A surface made of exposed strand and greasy helix poses two chemical problems for a binder: backbone groups need hydrogen-bond partners, and nonpolar side chains need close-fitting cover. Here that surface belongs to a PhzF family phenazine biosynthesis protein from Bacillus wiedmannii, and the binder is a nanobody. All structures are predicted, and every verdict on binding is computed from them rather than measured. Numbering is sequential along each chain, not an antibody scheme.

Target sequence: MKYLVIAVNSLSALMSVKRDAQLLQELCENLGVREVQIFTFDTYGEDFDFYTRNLCPREGMEDPACGMGNAAVGAYLAKNYYSKQKCIHLLAEQGMIVKMPCLIELFISKKEKDIELYIGGTGKKVVEGKFFI

Starting nanobody: QVQLVESGGGSVQAGGSLRLSCAASGVTLSIILMGWFRQAPGKQREFVAAIPWLDGITYYADSVKGRFTITRDNAKNTMYLQMDSLKPEDTAVYYCNALGLTDYYDLTGYWGQGTQVTVSS

This is the structural model for those sequences.
């Protein structure tokens, strides 16, 4: 499963992006990706490593909970910002736009051929998988 | 308002290399993703490569993976496509594309005028 992972320059921009389901569908089809995950390092407070927002191309839906989009951002960060570390713990926030905020913990373990990633929120494992980077 | 100008197209023999450039101007701080598309005569436009303008994952079409490399130079507001091991099937007009945010936070696409690449046997 592939995600388009792109940064925006501020929390304000991330939170304000207007969904356009048709444009997002065309973008995803052109690139061969399933969904769009935007992120920023411009977090509220010092307790979070990044904020994310899933821009699902399906009309009427934006996923307020932790999921595969956070895993895609985490895998990217582990490869590009934590290259020497084998075990990485990150905190992400999502869901503010749909008034269902959640704290997302990412536990990332680098292996020889892949990255194992576990995502939890509110004491519950939500996603487990392997990502190619 | 973003304007995109491609350059670097031309003719080359199969196996050769070309480097395309796309210079962006105007409200370039609004750009979040840039990429290349191409259109051969009688065919639909197809995706080639994309690069996040600030940070994120780069993407390539399967037909060019391993042969083409997309890069960016934000100081010059310019994206590049290094095309190596060119094949006659790569012959097309290549278009620069950008995805940006308007002042009202709408996602908007911008297109260049295109540059011709011709690869002969």
């Amino acid at each position: 499963m592939k995600y388009l992972v792109i940064a925006v320059n501020s929390l304000s921009a991330l939170m304000s992006v207007k969904r356009d389901a048709q444009l997002l569908q065309e973008l995803c089809e052109n690139l061969g990706v399933r969904e769009v995950q935007i992120f920023t390092f411009d977090t509220y407070g010092e307790d979070f490593d990044f904020y994310t927002r899933n821009l699902c191309p399906r009309e009427g839906m934006e996923d307020p909970a932790c999921g595969m989009g956070n895993a895609a951002v985490g895998a990217y960060l582990a490869k590009n910002y934590y290259s020497k570390q084998k075990c990485i713990h990150l905190l992400a926030e999502q869901g503010m736009i749909v008034k269902m905020p959640c704290l997302i913990e990412l536990f990332i373990s680098k292996k020889e051929k892949d990255i194992e990633l576990y995502i939890g929120g509110t004491g519950k494992k939500v996603v487990e998988g392997k990502f190619f980077i | 308002q973003v304007q995109l100008v491609e350059s670097g197209g031309g003719s080359v023999q199969a196996g050769g290399s070309l480097r395309l450039s796309c210079a962006a101007s105007g409200v370039t701080l609004s750009i979040i993703l840039m990429g290349w598309f191409r259109q051969a005569p009688g065919k639909q436009r197809e995706f080639v490569a994309a690069i996040p303008w600030l940070d994120g994952i780069t993407y390539y079409a399967d037909s060019v993976k391993g042969r083409f490399t997309i890069t960016r130079d934000n100081a010059k507001n310019t994206m590049y496509l290094q095309m190596d091991s060119l094949k006659p099937e790569d012959t097309a007009v290549y278009y620069c594309n950008a995805l940006g945010l308007t002042d009202y936070y709408d996602l908007t696409g911008y297109w260049g005028q295109g540059t011709q690449v011709t690869v002969s046997s």

At the outset, the nanobody's CDR2 runs along target strand residues L4 to A7 and reaches Y76 and Y81. CDR3 covers target residues from A13 to L24, while framework F37 and F47 rest on the helix bearing target N30. Each step alters the template, meaning the best design so far, and changes always refer to nanobody residues.

Step 1, L54F/T108V/G109Q, leaves computed binding about level. In CDR2, F54 covers the same target A7, V8 and N9 as leucine does. In CDR3, V108 only grazes target L23, like threonine, and Q109 brushes the helix from L23 to N30. The nanobody's Y59 loses contact with target L31. With little new surface apparently buried, the template stays as it is.

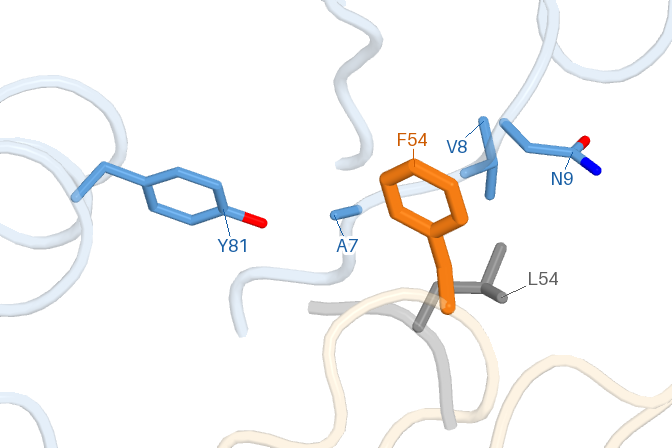
L54F beside target A7, V8, N9 and Y81, with the old side chain gray, the new one orange and target residues blue. Throughout, dashed lines are the polar contacts of just the one model drawn; only those that persist from model to model count as bonds in the text.

Step 2, L29N/Y59V/Y105H, comes out far behind in the prediction, with no reliable bound arrangement. In the template, CDR1's L29 has no steady contact, whereas CDR2's Y59 hydrogen-bonds to the backbone of target Y3 and V5 and lies against L4, L31 and V33. Valine has neither that reach nor a hydroxyl. Histidine also offers less nonpolar cover than CDR3's Y105 for target A13 and S16, so either loss could matter.

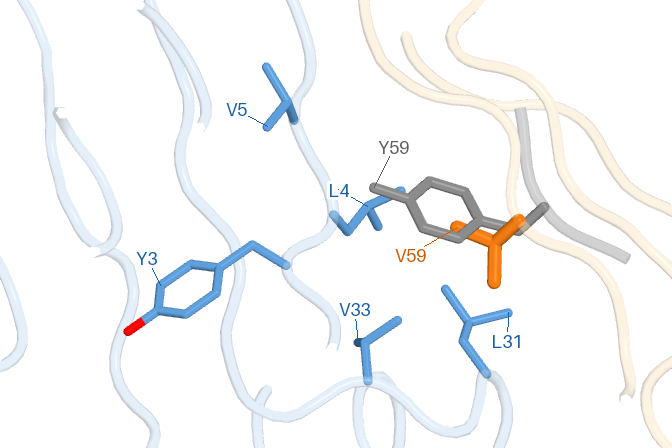
Y59V with target Y3, L4, V5, L31 and V33.

Step 3, P52W/I57M/Y104L, is expected to hurt badly, and the model cannot place the nanobody with confidence. The template's P52 sits against target I6, and I57 pairs its backbone with target V5 while touching Y76. Tryptophan may crowd this close approach, and methionine gives up a strand-favoring branched side chain. Y104 bonds to target K18 through its backbone, which leucine could also supply.

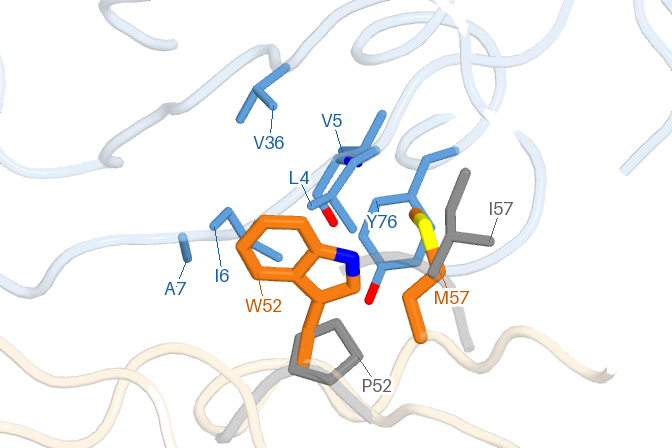
P52W and I57M laid onto the earlier design's pose, with target L4 to A7, V36 and Y76.

With D55P/G56K/Y59W in step 4, computed binding goes down steeply and no dependable complex forms. The template's D55 hydrogen-bonds to target Y76 and Y81 and pairs with the A7 backbone, while G56 bonds to Y76 through its own backbone. Proline removes both a carboxylate and a backbone NH, lysine adds bulk to a compact turn, and tryptophan lacks Y59's hydroxyl. Any of these might disrupt CDR2.

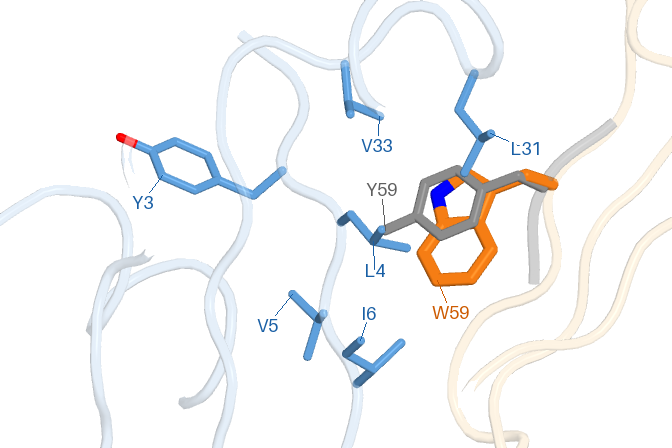
Y59W laid onto the earlier design's pose, with target Y3 to I6, L31 and V33.

Step 5, L33V/G56R/I57P, is computed to be strongly unfavorable, leaving the binding position unresolved. Valine shortens the CDR1 side chain that reaches target L4, and arginine fills the space that G56 leaves open near target Y76. Proline cannot donate a backbone hydrogen bond, so it plausibly spoils the pairing of position 57 with target V5.

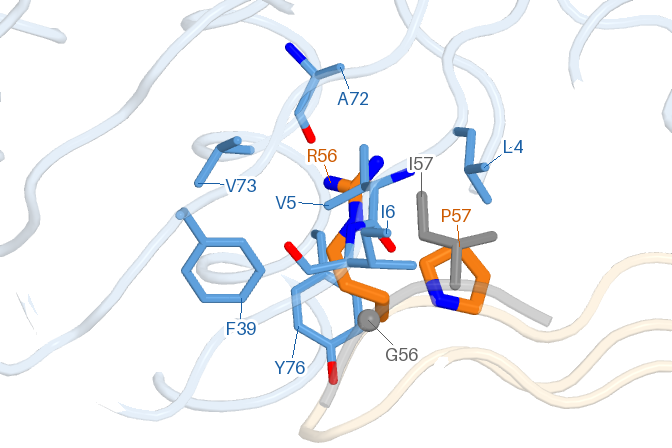
G56R and I57P laid onto the earlier design's pose, with target L4 to I6, F39, A72, V73 and Y76.

In step 6, L54F/D55T/Y104G falls far behind in the prediction and yields no trustworthy placement. F54 is tolerated in step 1, and glycine keeps the backbone groups with which position 104 meets target K18. Suspicion therefore falls on T55, whose single hydroxyl is a poor substitute for a carboxylate serving both target Y76 and Y81.

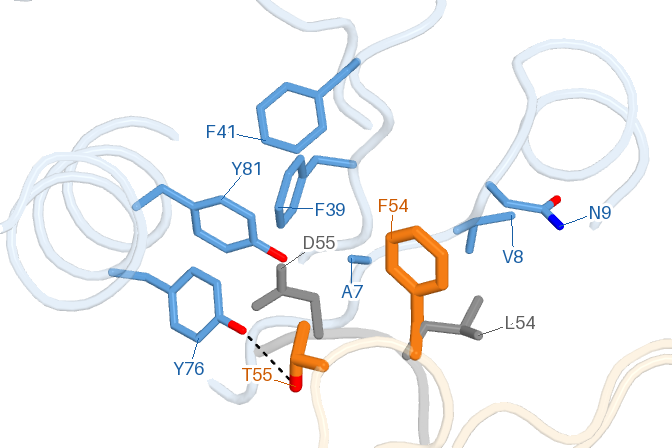
D55T and L54F with target A7 to N9, F39, F41, Y76 and Y81.

Step 7, Y104G/D106E/G109Q, comes out ahead in the prediction and becomes the template. G104 retains the backbone bond to target K18, so the ring is dispensable here, which strengthens the case against T55 in step 6. E106, like aspartate, only skims K18, and Q109 lightly meets target L23 and E26. These contacts do not explain the gain.

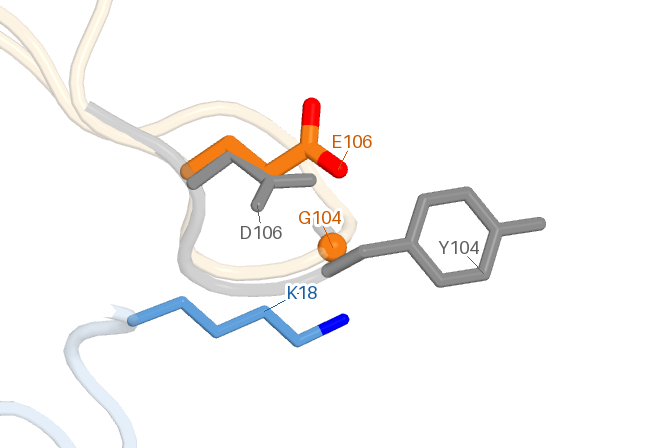
Y104G and D106E beside target K18.

For step 8, L54W/D55F/E106T, computed binding drops sharply, and the nanobody finds no convincing seat. The template's D55 lies among target F39, Y76 and Y81, which might seem a good home for a ring. Phenylalanine, however, cannot accept the two tyrosines' hydrogen bonds. W54 adds bulk next door, by target A7 to N9, while T106 replaces a residue with little contact.

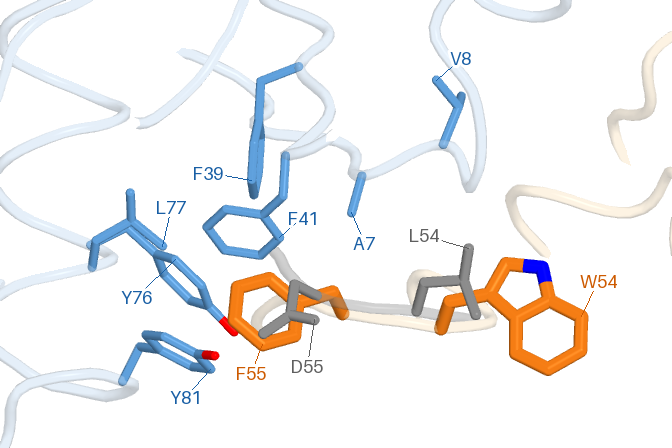
D55F and L54W with target A7, V8, F39, F41, Y76, L77 and Y81.

Step 9, I32V/Q109Y, is expected to hurt. CDR1's V32 still touches target I6, and Y109 settles against target L23 more firmly than glutamine does, but D55 loses contact with target F39. The cause is unclear, though evidently a firmer local contact need not improve the whole prediction.

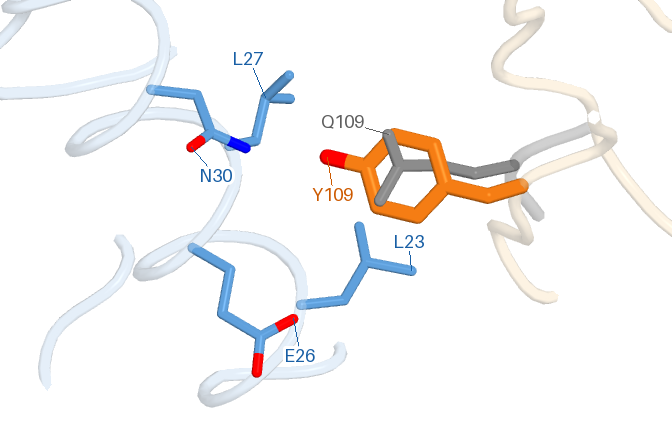
Q109Y with target L23, E26, L27 and N30.

Step 10, P52I/L54F/T108V, is computed to be favorable and is carried forward. I52 touches target A7 as well as I6, while F54 and V108 keep their predecessors' contacts. Elsewhere, F37 gains target L31, I57 gains N80 and L107 gains L24. F47 leaves target N30, and D55 loses F39 and its backbone bond to A7. Since F54 and V108 also appear in the neutral step 1, better strand coverage by I52 is a reasonable explanation, although the backgrounds differ.

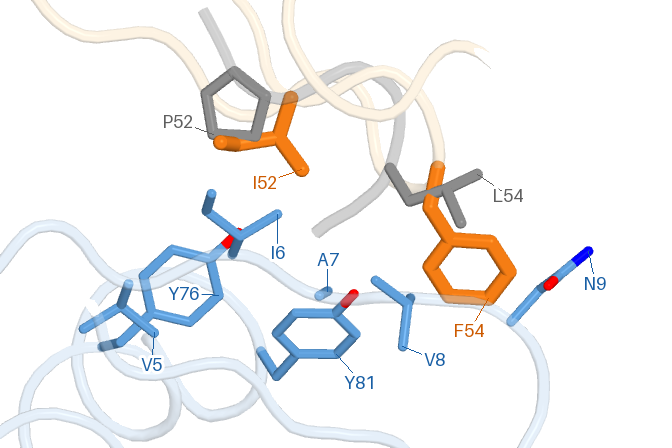
L54F and P52I with target V5 to N9, Y76 and Y81.

Under I32V/L99S in step 11, computed binding goes down by a wide margin. V32 sits closer on target I6, and Q109 gains contact with target L27 and a hydrogen bond to N30. But S99 keeps only a glancing touch on L27, and L107 lets go of target V17, L23 and L24. Although L99 itself touches the target lightly, it may brace CDR3 over this nonpolar patch in a way that small, polar serine cannot.

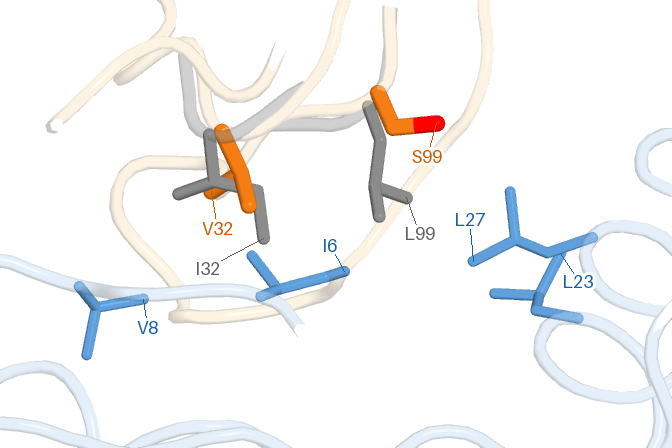
I32V and L99S with target I6, V8, L23 and L27.

Step 12, D55V/Y59L/Q109K, is predicted to be highly unfavorable, with no credible docked structure. Neither V55 nor L59 has a polar side chain, so they cannot reproduce D55's bonds to target Y76 and Y81 or Y59's bond to the V5 backbone. These seem likelier causes than K109, which replaces a light contact with the target's helix.

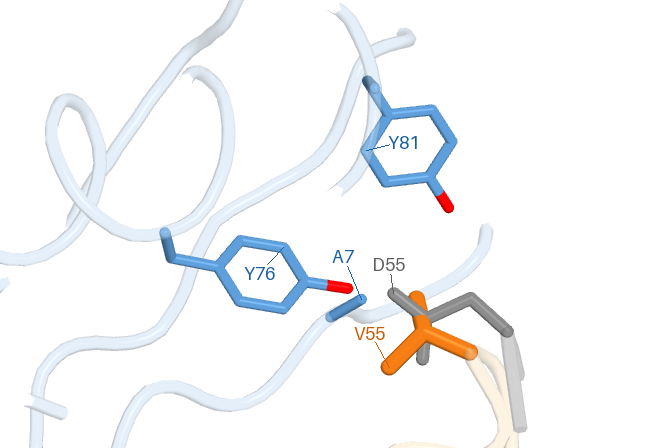
D55V with target A7, Y76 and Y81.

With I32L/I52K in step 13, computed binding goes up, and this design becomes the template. L32, like isoleucine, only brushes target I6 and V8. K52 trades nonpolar contact for hydrogen bonds to the backbone of target V5 and I133, the chain's terminal residue. Y59 gives up L4 and its V5 bond to lie on target E128 and G129, while L33 gains L4. Lysine's long, flexible reach to backbone oxygens plausibly drives the gain, though it is not tested alone.

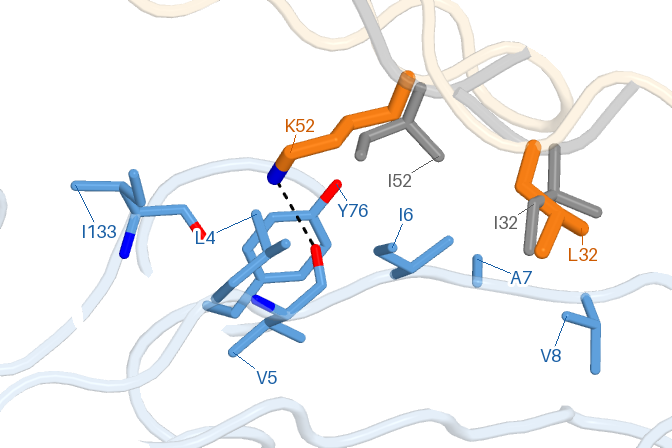
I52K and I32L with target L4 to V8, Y76 and I133.

Step 14, L33T/D55G, lands far behind in the prediction, its bound geometry uncertain. Threonine is shorter and more polar than the leucine covering target L4, and glycine offers no side chain to target Y76 and Y81. Every replacement of D55 has accompanied such a collapse, always alongside other changes.

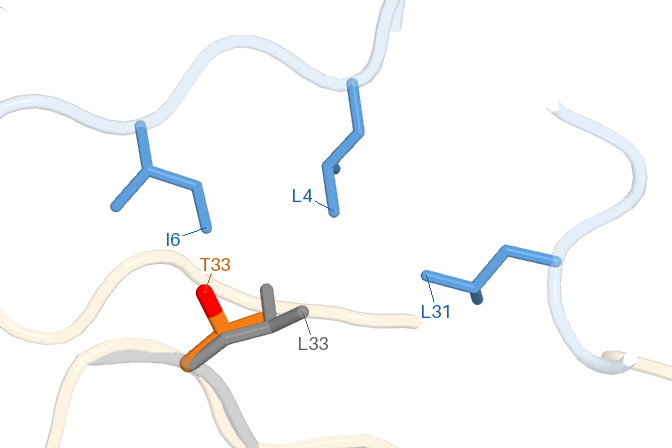
L33T laid onto the earlier design's pose, with target L4, I6 and L31.

Step 15, L33I/L99V/L101G, is expected to hurt greatly. I33 only grazes target L4, V99 loosens the contact with target L27, and G101 in CDR3 no longer holds target V17. F37 also loses target L31, and Y59 loses E128 and G129. Removing three leucines probably leaves gaps over the nonpolar surface, with no single change clearly responsible.

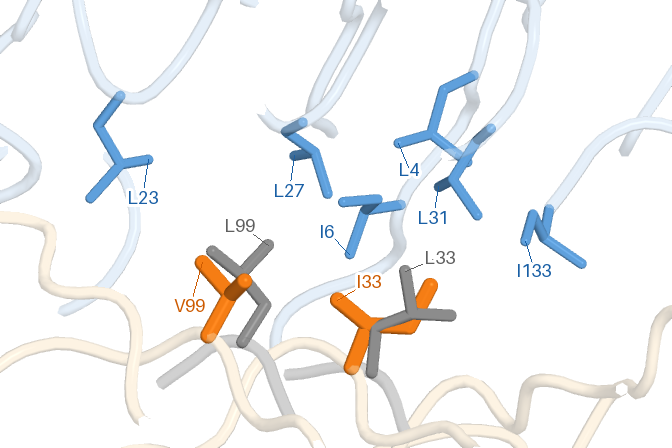
L33I and L99V with target L4, I6, L23, L27, L31 and I133.

In step 16, L32K/F54L/Y105A sends computed binding far down. K32 lies against target I6, but L54 leaves A7 and N9 and merely brushes Y81. A105 retains target S16 and the backbone bond to K18 yet loses A13. L33 also loses target L4, F37 loses L31, and D55 loses its Y81 bond. Leucine serves at position 54 in earlier templates, so the missing Y105 ring or the new charge at position 32 may matter more.

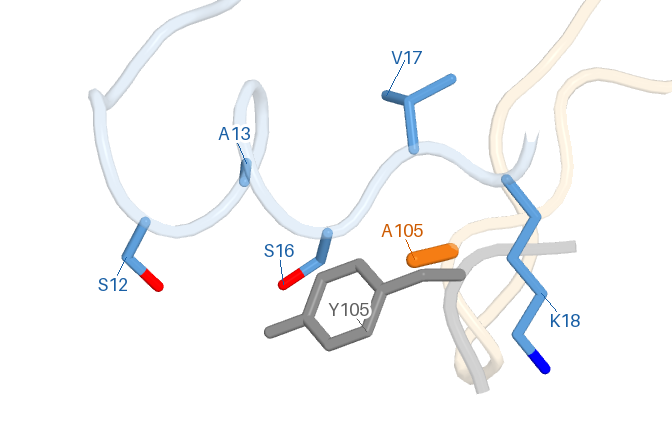
Y105A with target S12, A13, S16, V17 and K18.

The best design overall comes from step 13 and carries I32L/P52K/L54F/Y104G/D106E/T108V/G109Q. Its interface is confidently modelled, and it stands far ahead of the starting nanobody in predicted binding.

Final nanobody: QVQLVESGGGSVQAGGSLRLSCAASGVTLSILLMGWFRQAPGKQREFVAAIKWFDGITYYADSVKGRFTITRDNAKNTMYLQMDSLKPEDTAVYYCNALGLTDGYELVQYWGQGTQVTVSS

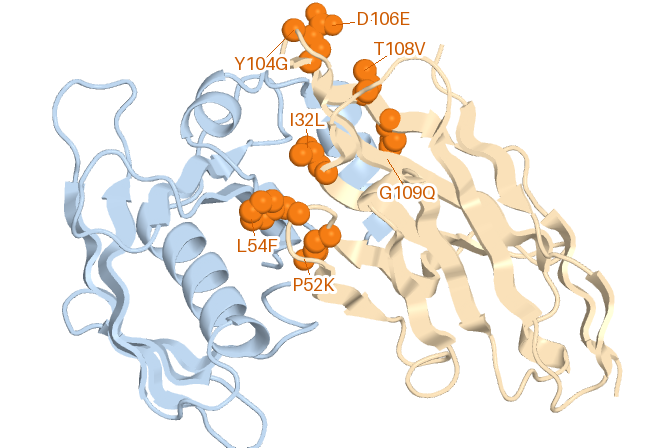
The whole final complex, with the target pale blue, the nanobody pale orange and side chains that differ from the start as orange spheres.

Against this target, the predictions favor precise polar contacts surrounded by nonpolar cover, although grouped changes leave each position's share uncertain. In CDR2, they favor aspartate at 55 for target Y76 and Y81, lysine at 52 for the V5 and I133 backbone, and a compact G56 followed by I57 against Y76 and N80. Tyrosine suits 59, near the target's chain end, and phenylalanine suits 54, over A7 and N9. Leucines at 33, 99, 101 and 107 cover target L4, L27, V17 and the L23/L24 pair, with framework F37 and F47 on L31. Y105 supplies a ring for target A13 and S16, whereas position 104 appears to need only its backbone for K18. The predictions argue against replacing D55 or Y59, putting proline at 55 or 57, adding bulk at 56, and trimming the leucines or the Y105 ring.